# Designing an antibody Fv against undecaprenyl-diphosphate phosphatase

Target, undecaprenyl-diphosphate phosphatase from Alteromonadales: MLLVKITQLDHAIFKGLFKPNAPKWWQHLFVNLSRTGDGVVYLIFASWLLYQNDNNSLLMLNVLLLGFAIERPLYYLFKNLFKRTRPCNWQGGFSYIKPSDQFSLPSGHSAAAWLFATVLGFFYPQLWPLLMLWASSVAVSRVMLGVHYPVDIILGSIMGYGCAHLSLQITGAL

Starting Fv, with heavy (HC) and light (LC) chains each numbered sequentially: VH: DVQLQESGPSLVKPSQTLSLTCSVTGDSISALFWSWIRKFPGNRLEYMGYVLLFGQAVYNPSLKSRISITRDTSKNQYYLDLNSVTTEDTATYYCANVHFDYWGQGTLVTVSA VL: DIVLTQSPATLSVTPGNSVSLSCRASQSVDTRLHWYQQKSHESPRLLIKAATTLESGIPSRFSGSGSGTDFTLSINSVETEDFGMYFCQQKYLDLITFGGGTKLEIK

Predicted complex (target, then binder):
């Protein structure tokens, strides 16, 4: 009963947000936003932290590495547990980008972006509003590109936040 | 369940290197995050540093120029090297986990000519 | 750097009475303040974590309060086993600082 109502609402919100005939500037906007949450950006940042080689940079690198080491198995587990069909894979659906894997729930980009934003926000609290805006933009871009439902984004964000917090506690940063 | 034991010399001469070992038994996960703390004769505690999960170390800035903390995961041992010691480095040295809920017995190291 | 100032330096109390130990931070540490006990010839023992959370195995006569810059460790009905040194400590990211300590002694 409750799951059916959540699914119906999730599909309805997706229909209101996704533009099947979006102009090219719209497509370019969300493709580029989504790309800022790709793994290459995180690897470049990790390399920069190693170069800095100070206490905060090394601690942050270790928190991020452990956070992703927790988040990746959870991502795989939930993908294979729920096996949710992506919006673009339903009859008559499409997306502006090719999805990275078969299942929708949870969003990997959303989880990664929120994990990264949460960790950096603890190290640089003055940047927290900007980081939240960026992570939310990456997450929303996945819905606008047609590859995820809003619930995928929300649960991905919660998982990313939780893994970041757990990593902060395990490493002793908190 | 987790046991920590500091070991090393109890007397070190000025200008030499103080070298201590912390041996950890019981819990291999807790063995990843160990730190060194010292207590001076006036009961003042000073955090020295700890080794991170991937082998890097975080040091107290006041000690950074002369401290080294390393780990041997195959032996579950953590090492403290403090270079160029003076009599002001006389203290009881403890190892503890990063959350400070497990502490070793402590070892008194005296720096004296 | 964050400086933790503990007061008083020494506190004399008759067993059975209640006491409060103060720890003041030079800047806000939110609730990231922890309390330790060290009896003579023993290693420090964690009492209170995150300002208010009693560590497992610690008697309920110990309690912690405060946030931001002002923190208090309270001992209700002090027992003879409670005498010794008490330290506050903060840990935030790479910033780890201990207070100067309060000696709790028999009056």
């Amino acid at each position: 009963m409750l799951l059916v109502k959540i699914t119906q609402l999730d599909h309805a919100i997706f229909k209101g947000l996704f533009k099947p005939n979006a102009p090219k500037w719209w497509q370019h906007l969300f493709v580029n936003l989504s790309r800022t949450g790709d793994g290459v950006v995180y690897l470049i940042f990790a390399s920069w932290l190693l170069y800095q080689n100070d206490n905060n940079s090394l601690l942050m690198l270790n928190v991020l590495l452990l956070g992703f080491a927790i988040e990746r198995p959870l991502y795989y587990l939930f993908k294979n547990l729920f096996k949710r069909t992506r919006p673009c894979n339903w009859q008559g659906g499409f997306s502006y980008i090719k999805p990275s894997d078969q299942f929708s729930l949870p969003s990997g980009h959303s989880a990664a972006a929120w994990l990264f934003a949460t960790v950096l926000g603890f190290f640089y609290p003055q940047l927290w509003p900007l980081l939240m805006l960026w992570a939310s933009s990456v997450a929303v871009s996945r819905v606008m590109l047609g590859v995820h439902y809003p619930v995928d984004i929300i649960l991905g964000s919660i998982m990313g936040y939780g893994c970041a917090h757990l990593s902060l506690q395990i490493t002793g940063a908190l | 369940d987790v046991q920590l034991q500091e070991s090393g010399p109890s007397l070190v001469k000025p200008s030499q290197t103080l070298s201590l070992t912390c041996s950890v038994t019981g819990d291999s996960i807790s063995a990843l995050f160990w730190s060194w703390i010292r207590k001076f004769p006036g009961n003042r505690l000073e955090y020295m540093g700890y080794v991170l999960l991937f082998g890097q170390a975080v040091y107290n800035p006041s000690l950074k120029s002369r401290i080294s903390i390393t780990r041997d995961t195959s032996k579950n041992q953590y090492y403290l090297d403090l270079n160029s010691v003076t009599t002001e480095d006389t203290a009881t040295y403890y190892c503890a986990n990063v959350h400070f809920d497990y502490w070793g017995q402590g070892t008194l190291v005296t720096v004296s000519a | 750097d964050i400086v933790l100032t503990q007061s008083p330096a020494t506190l004399s109390v008759t067993p059975g009475n209640s006491v409060s130990l103060s720890c003041r931070a030079s800047q806000s540490v939110d609730t990231r303040l922890h309390w330790y006990q060290q009896k003579s010839h023993e290693s420090p023992r964690l009492l209170i974590k995150a300002a208010t959370t009693l560590e497992s195995g610690i008697p309920s006569r110990f309690s912690g309060s405060g946030s931001g810059t002002d923190f208090t460790l309270s001992i209700n009905s002090v027992e003879t086993e409670d005498f010794g040194m008490y330290f506050c400590q903060q840990k935030y990211l790479d910033l780890i600082t201990f207070g100067g300590g309060t000696k709790l002694e028999i009056k």

All structures and outcomes here are computed rather than measured, so real binding may differ.

## Round 1: HC Leu53 to Met, HC Tyr59 to Phe, LC Tyr92 to Lys

Problem: Is this variant predicted to bind more tightly than its parent, the starting design?

Solution: No; predicted binding is weaker. HC Met53 still meets target Leu66 but loses the backbone hydrogen bond to target Asn62. LC Lys92 gives up tyrosine's bond to the target Phe122 backbone. The parent stays.

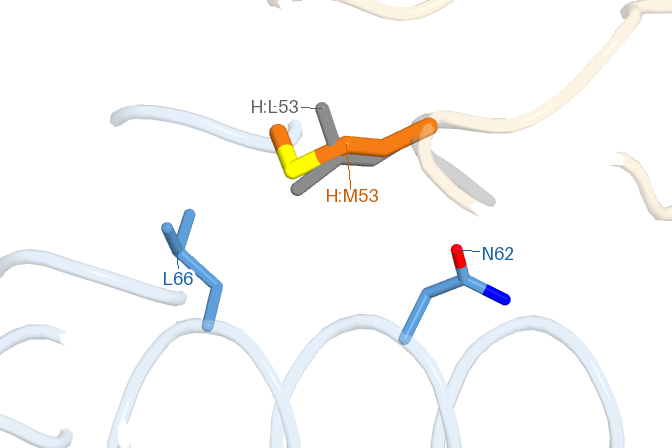
HC Leu53 to Met beside target Asn62 and Leu66, with the old side chain gray, the new orange and target residues blue. Each close-up shows one of several predicted models, with close polar atoms joined by dashes; the description keeps to bonds found in a majority of the models.

## Round 2: HC Leu52 to Ile

Problem: Does HC Leu52 to Ile improve predicted affinity?

Solution: No, predicted affinity is poorer. Leucine rests against target Leu58, Leu59 and Asn62, whereas isoleucine reaches only Asn62. HC Phe54 and Gln56 also lose their hydrogen bonds to that asparagine, suggesting that branching nearer the backbone disturbs the loop.

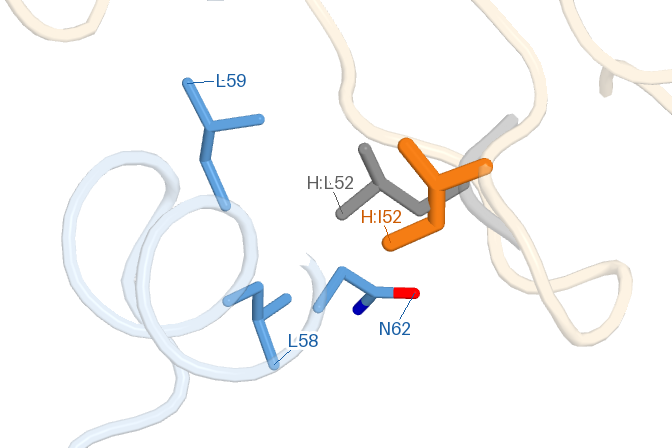
HC Leu52 to Ile, with target Leu58, Leu59 and Asn62.

## Round 3: HC Ile29 to Val, HC Ser30 to Ala, LC Leu93 to Pro

Problem: Should we expect a better or a worse binder?

Solution: A worse one is predicted. Neither HC position steadily touches the target. LC Pro93 loses leucine's contact with target Phe123 and its backbone bond to target Ala173, plausibly because proline constrains the backbone and lacks an amide hydrogen.

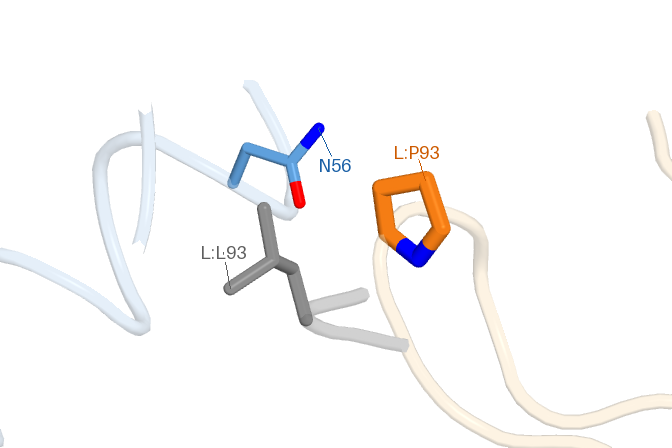
LC Leu93 to Pro near target Asn56, with the old binder overlaid on the new pose.

## Round 4: HC Gln56 to Tyr, HC Ala57 to Asn, LC Asp94 to Val

Problem: Which tag fits this variant: better, worse or tie?

Solution: A predicted tie, so the parent stays. HC Tyr56 adds target Leu50 and Leu61, LC Val94 adds target Asn56 and Leu59, and HC residue 57 remains peripheral. Hydrogen bonds from HC positions 54 and 56 to target Asn62 disappear, perhaps cancelling those gains.

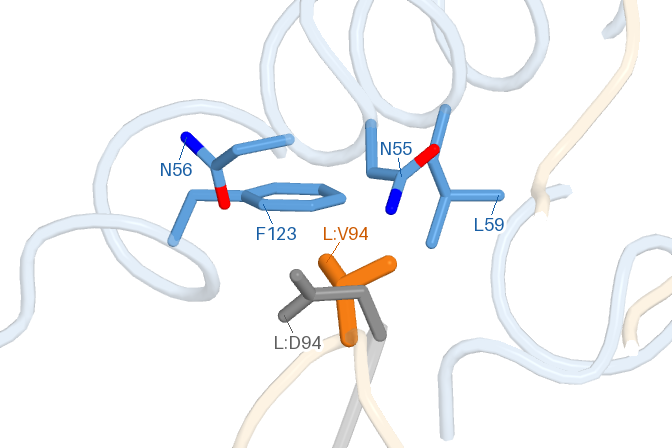
LC Asp94 to Val, with target Asn55, Asn56, Leu59 and Phe123.

## Round 5: LC Arg32 to Tyr, LC Tyr92 to Pro, LC Asp94 to His

Problem: True or false: would this variant outperform the parent?

Solution: False, it is predicted to underperform. LC Tyr32 reaches target Leu174, but LC Pro92 touches target Phe122 without tyrosine's hydrogen bond, and LC His94 leaves target Asn55. HC Phe54 and Gln56 also stop bonding to target Asn62.

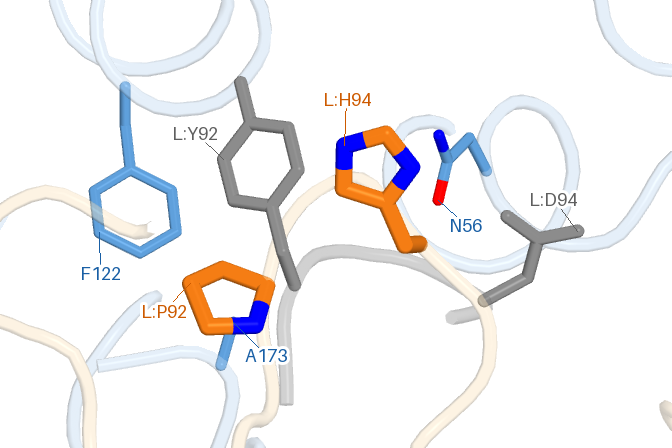
LC Asp94 to His and Tyr92 to Pro near target Asn56, Phe122 and Ala173, with the old binder overlaid on the new pose.

## Round 6: HC Tyr59 to Phe

Problem: Does HC Tyr59 to Phe alone tighten modelled binding?

Solution: No, modelled binding is essentially unchanged, and the parent stays. This residue bonds to target Asn55 through its backbone, so the hydroxyl appears dispensable. Round 1's setback therefore probably involves its other changes.

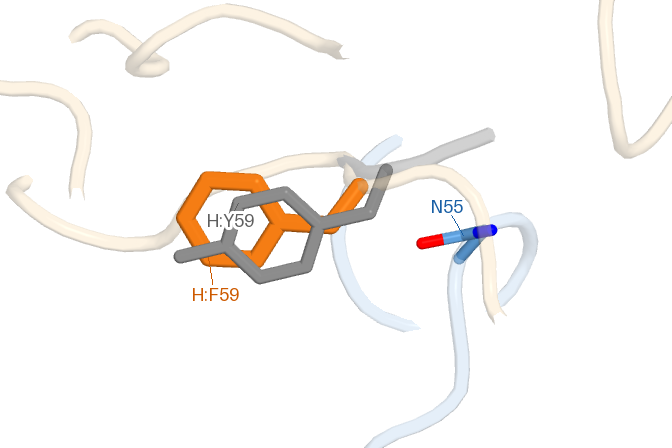
HC Tyr59 to Phe beside target Asn55.

## Round 7: HC Val58 to Ile

Problem: Does HC Val58 to Ile give better predicted affinity?

Solution: Yes, predicted affinity improves, and this becomes the parent. Either side chain lies against target Asn55, while LC Leu93 gains packing with target Ala173. The extra carbon may fill space better, though the contacts offer little explanation.

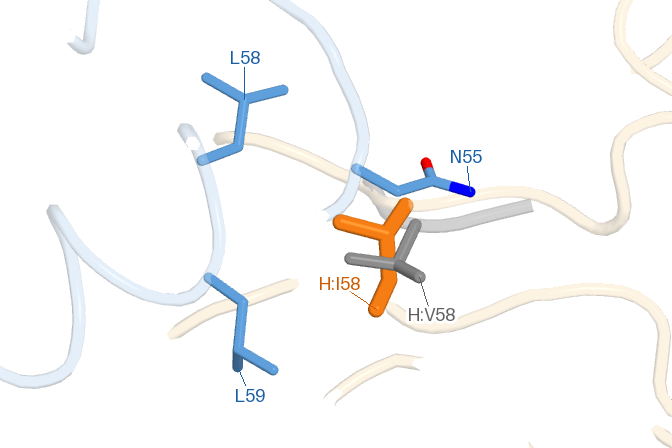
HC Val58 to Ile, with target Asn55, Leu58 and Leu59.

## Round 8: HC Leu52 to Pro, HC Phe54 to Tyr, LC Asp94 to Asn

Problem: Do these changes make a better or a worse binder?

Solution: A far worse one, by prediction. HC Pro52 and Tyr54 only graze the helix where their predecessors covered target Leu58, Leu59, Asn62, Leu65 and Leu66. HC positions 53 and 54 lose their backbone bonds to target Asn62, and LC Asn94 leaves target Asn55. Proline may distort the loop, but its effect is not isolated.

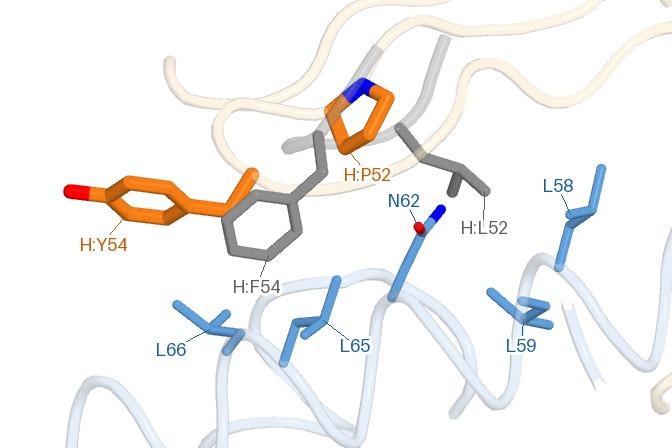
HC Phe54 to Tyr and Leu52 to Pro, with target Leu58, Leu59, Asn62, Leu65 and Leu66.

## Round 9: HC Ile58 to Leu, LC Leu93 to Gly, LC Asp94 to Tyr

Problem: Better, worse or tie?

Solution: Worse, in the prediction. HC Leu58 adds contact with target Leu58, and LC Tyr94 bonds to target Asn55. However, LC Gly93, lacking a side chain, lets go of target Phe123 and Ala173, and HC Leu53 loses its bond to target Asn62.

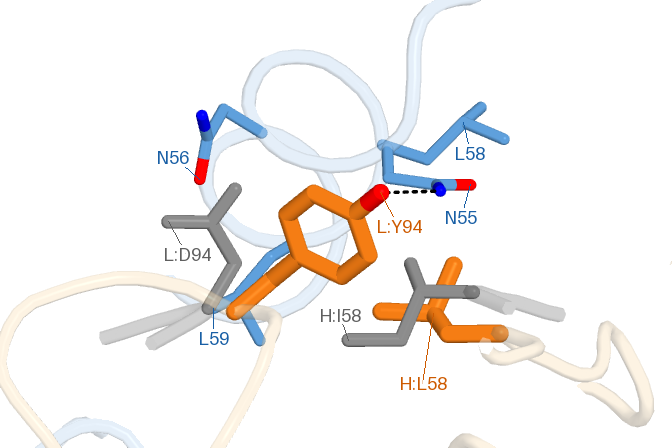
LC Asp94 to Tyr and HC Ile58 to Leu, with target Asn55, Asn56, Leu58 and Leu59.

## Round 10: HC Ser30 to Ala, HC Phe33 to Glu, LC Asp94 to Ala

Problem: True or false: would this variant beat the parent?

Solution: True, it is predicted to, and becomes the parent. LC Ala94 gains a backbone bond to target Asn56, HC Glu33 keeps target Thr171 but drops Ile170, and HC Ala30 stays off the interface. LC Tyr92 and Leu93 lose hydrogen bonds, so the contacts do not fully explain the gain.

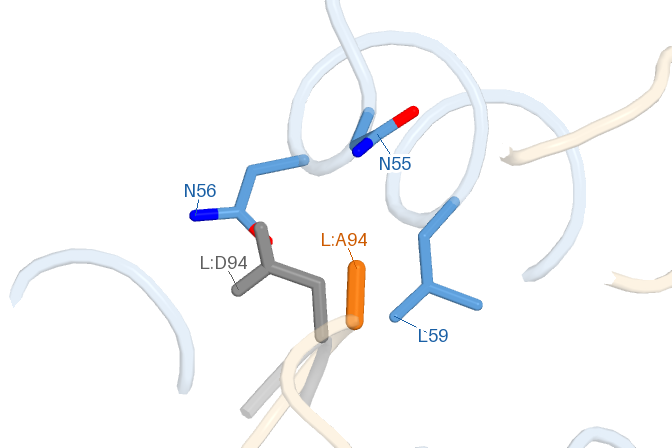
LC Asp94 to Ala, with target Asn55, Asn56 and Leu59.

## Round 11: HC Tyr50 to Asp, HC Gln56 to Phe, LC Tyr92 to Phe

Problem: Is tighter binding expected from this variant?

Solution: Yes, predicted binding is tighter, and all three changes carry forward. HC Phe56 trades glutamine's hydrogen bond for broad contact with target Leu50, Leu58, Leu61, Asn62 and Leu65, while HC Glu33 now bonds to target Asn62. The nonpolar ring plausibly suits this leucine-rich patch. HC Asp50 and LC Phe92 make little or no contact but may contribute.

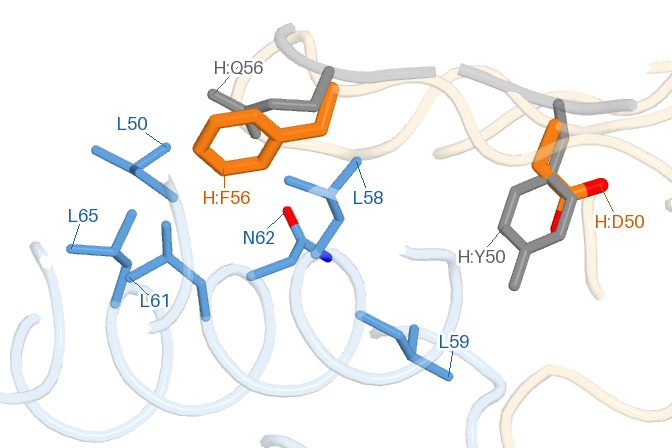
HC Gln56 to Phe and Tyr50 to Asp, with target Leu50, Leu58, Leu59, Leu61, Asn62 and Leu65.

## Round 12: HC Phe54 to Trp, HC Phe56 to Tyr, LC Phe92 to Tyr

Problem: Do these aromatic swaps improve predicted affinity?

Solution: No, predicted affinity is far poorer. HC Trp54 keeps its packing, but it and HC Leu53 lose their backbone bonds to target Asn62. HC Tyr56 and LC Tyr92 make no lasting contact. Since HC Tyr56 reaches the leucine patch in round 4, its fit probably depends on its neighbours.

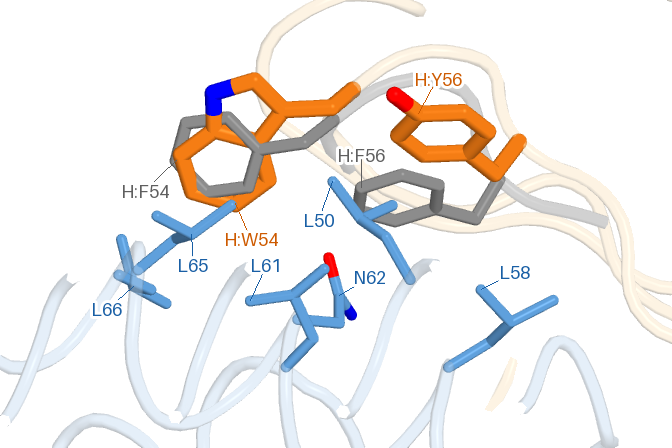
HC Phe54 to Trp and Phe56 to Tyr, with target Leu50, Leu58, Leu61, Asn62, Leu65 and Leu66.

## Round 13: HC Phe54 to Leu, LC Lys91 to His, LC Leu93 to Tyr

Problem: Would you judge this binder better or worse?

Solution: It is predicted to be far worse. HC Leu54 no longer reaches target Leu66, and LC His91 loses lysine's bond to the target Gly172 backbone. LC Tyr93 engages target Phe122 and Phe123 but forfeits the backbone bond to target Ala173, which the parent has regained.

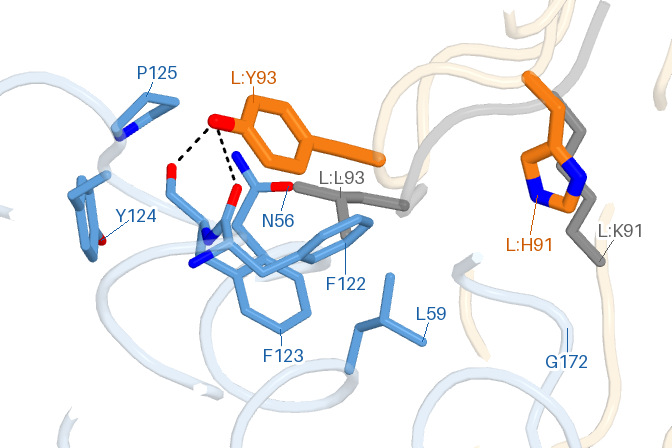
LC Leu93 to Tyr and Lys91 to His, with target residues including Phe122, Phe123 and Gly172.

## Round 14: HC Glu33 to Phe, HC Phe56 to Gln, LC Ala94 to Asp

Problem: Is restoring these starting residues better, worse or a tie?

Solution: Worse, as modelled. HC Gln56 bonds to target Asn62 again but abandons target Leu50, Leu61 and Leu65. HC Phe33 replaces glutamate's hydrogen bond with packing, and LC Asp94 still meets target Asn55. Uncovering the leucines may explain the decline.

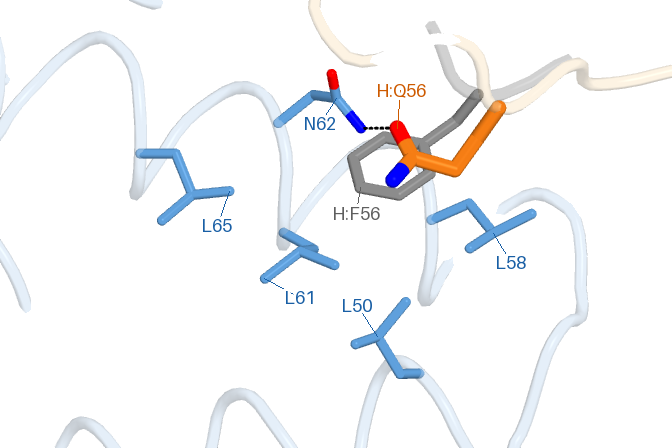
HC Phe56 to Gln, with target Leu50, Leu58, Leu61, Asn62 and Leu65.

## Round 15: HC Leu52 to Ile

Problem: True or false: would HC Leu52 to Ile improve on the present parent?

Solution: False, it is predicted to underperform. Isoleucine loses target Leu59, HC Phe56 loses target Leu65, and, as in round 2, HC Phe54 stops bonding to target Asn62.

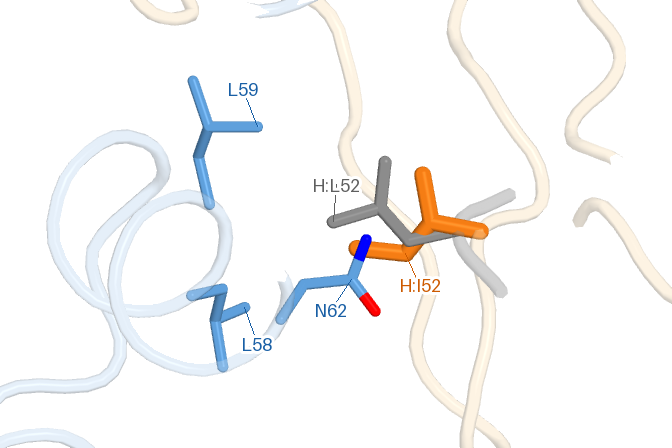
HC Leu52 to Ile beside target Leu58, Leu59 and Asn62.

## What this target wants

The best design comes from round 11 and is predicted to bind far better than the start. It carries HC Ala30, Glu33, Asp50, Phe56 and Ile58, with LC Phe92 and Ala94.

Final sequence: VH: DVQLQESGPSLVKPSQTLSLTCSVTGDSIAALEWSWIRKFPGNRLEYMGDVLLFGFAIYNPSLKSRISITRDTSKNQYYLDLNSVTTEDTATYYCANVHFDYWGQGTLVTVSA VL: DIVLTQSPATLSVTPGNSVSLSCRASQSVDTRLHWYQQKSHESPRLLIKAATTLESGIPSRFSGSGSGTDFTLSINSVETEDFGMYFCQQKFLALITFGGGTKLEIK

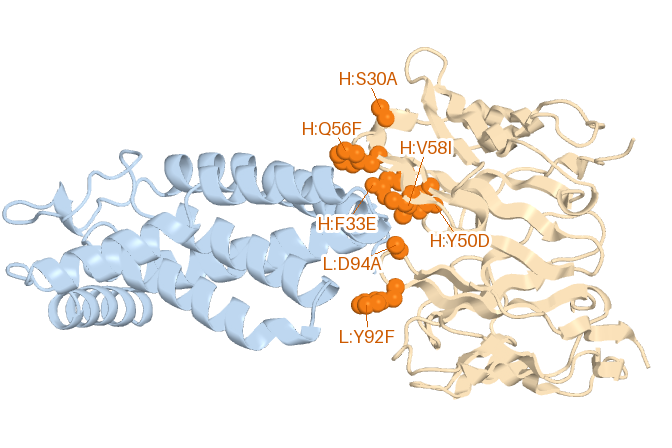
The final complex, with the target pale blue, the binder pale orange and changed side chains as orange spheres.

The predictions favor nonpolar HC Leu52, Leu53, Phe54 and Phe56 along the target's leucine-rich helical surface, with HC Glu33 and the loop backbone hydrogen bonding to target Asn62. They favor HC Ile58 and a small LC Ala94 beside target Asn55, while LC Lys91 and Leu93 hold the target backbone at Gly172 and Ala173. Of the retained changes, only HC Ile58 is tested alone.

They discourage isoleucine at HC position 52 and, on evidence from combined changes, proline in the contact loops or replacing HC Phe54 or LC Leu93. Added packing tends not to pay when it costs the backbone bonds to target Asn62.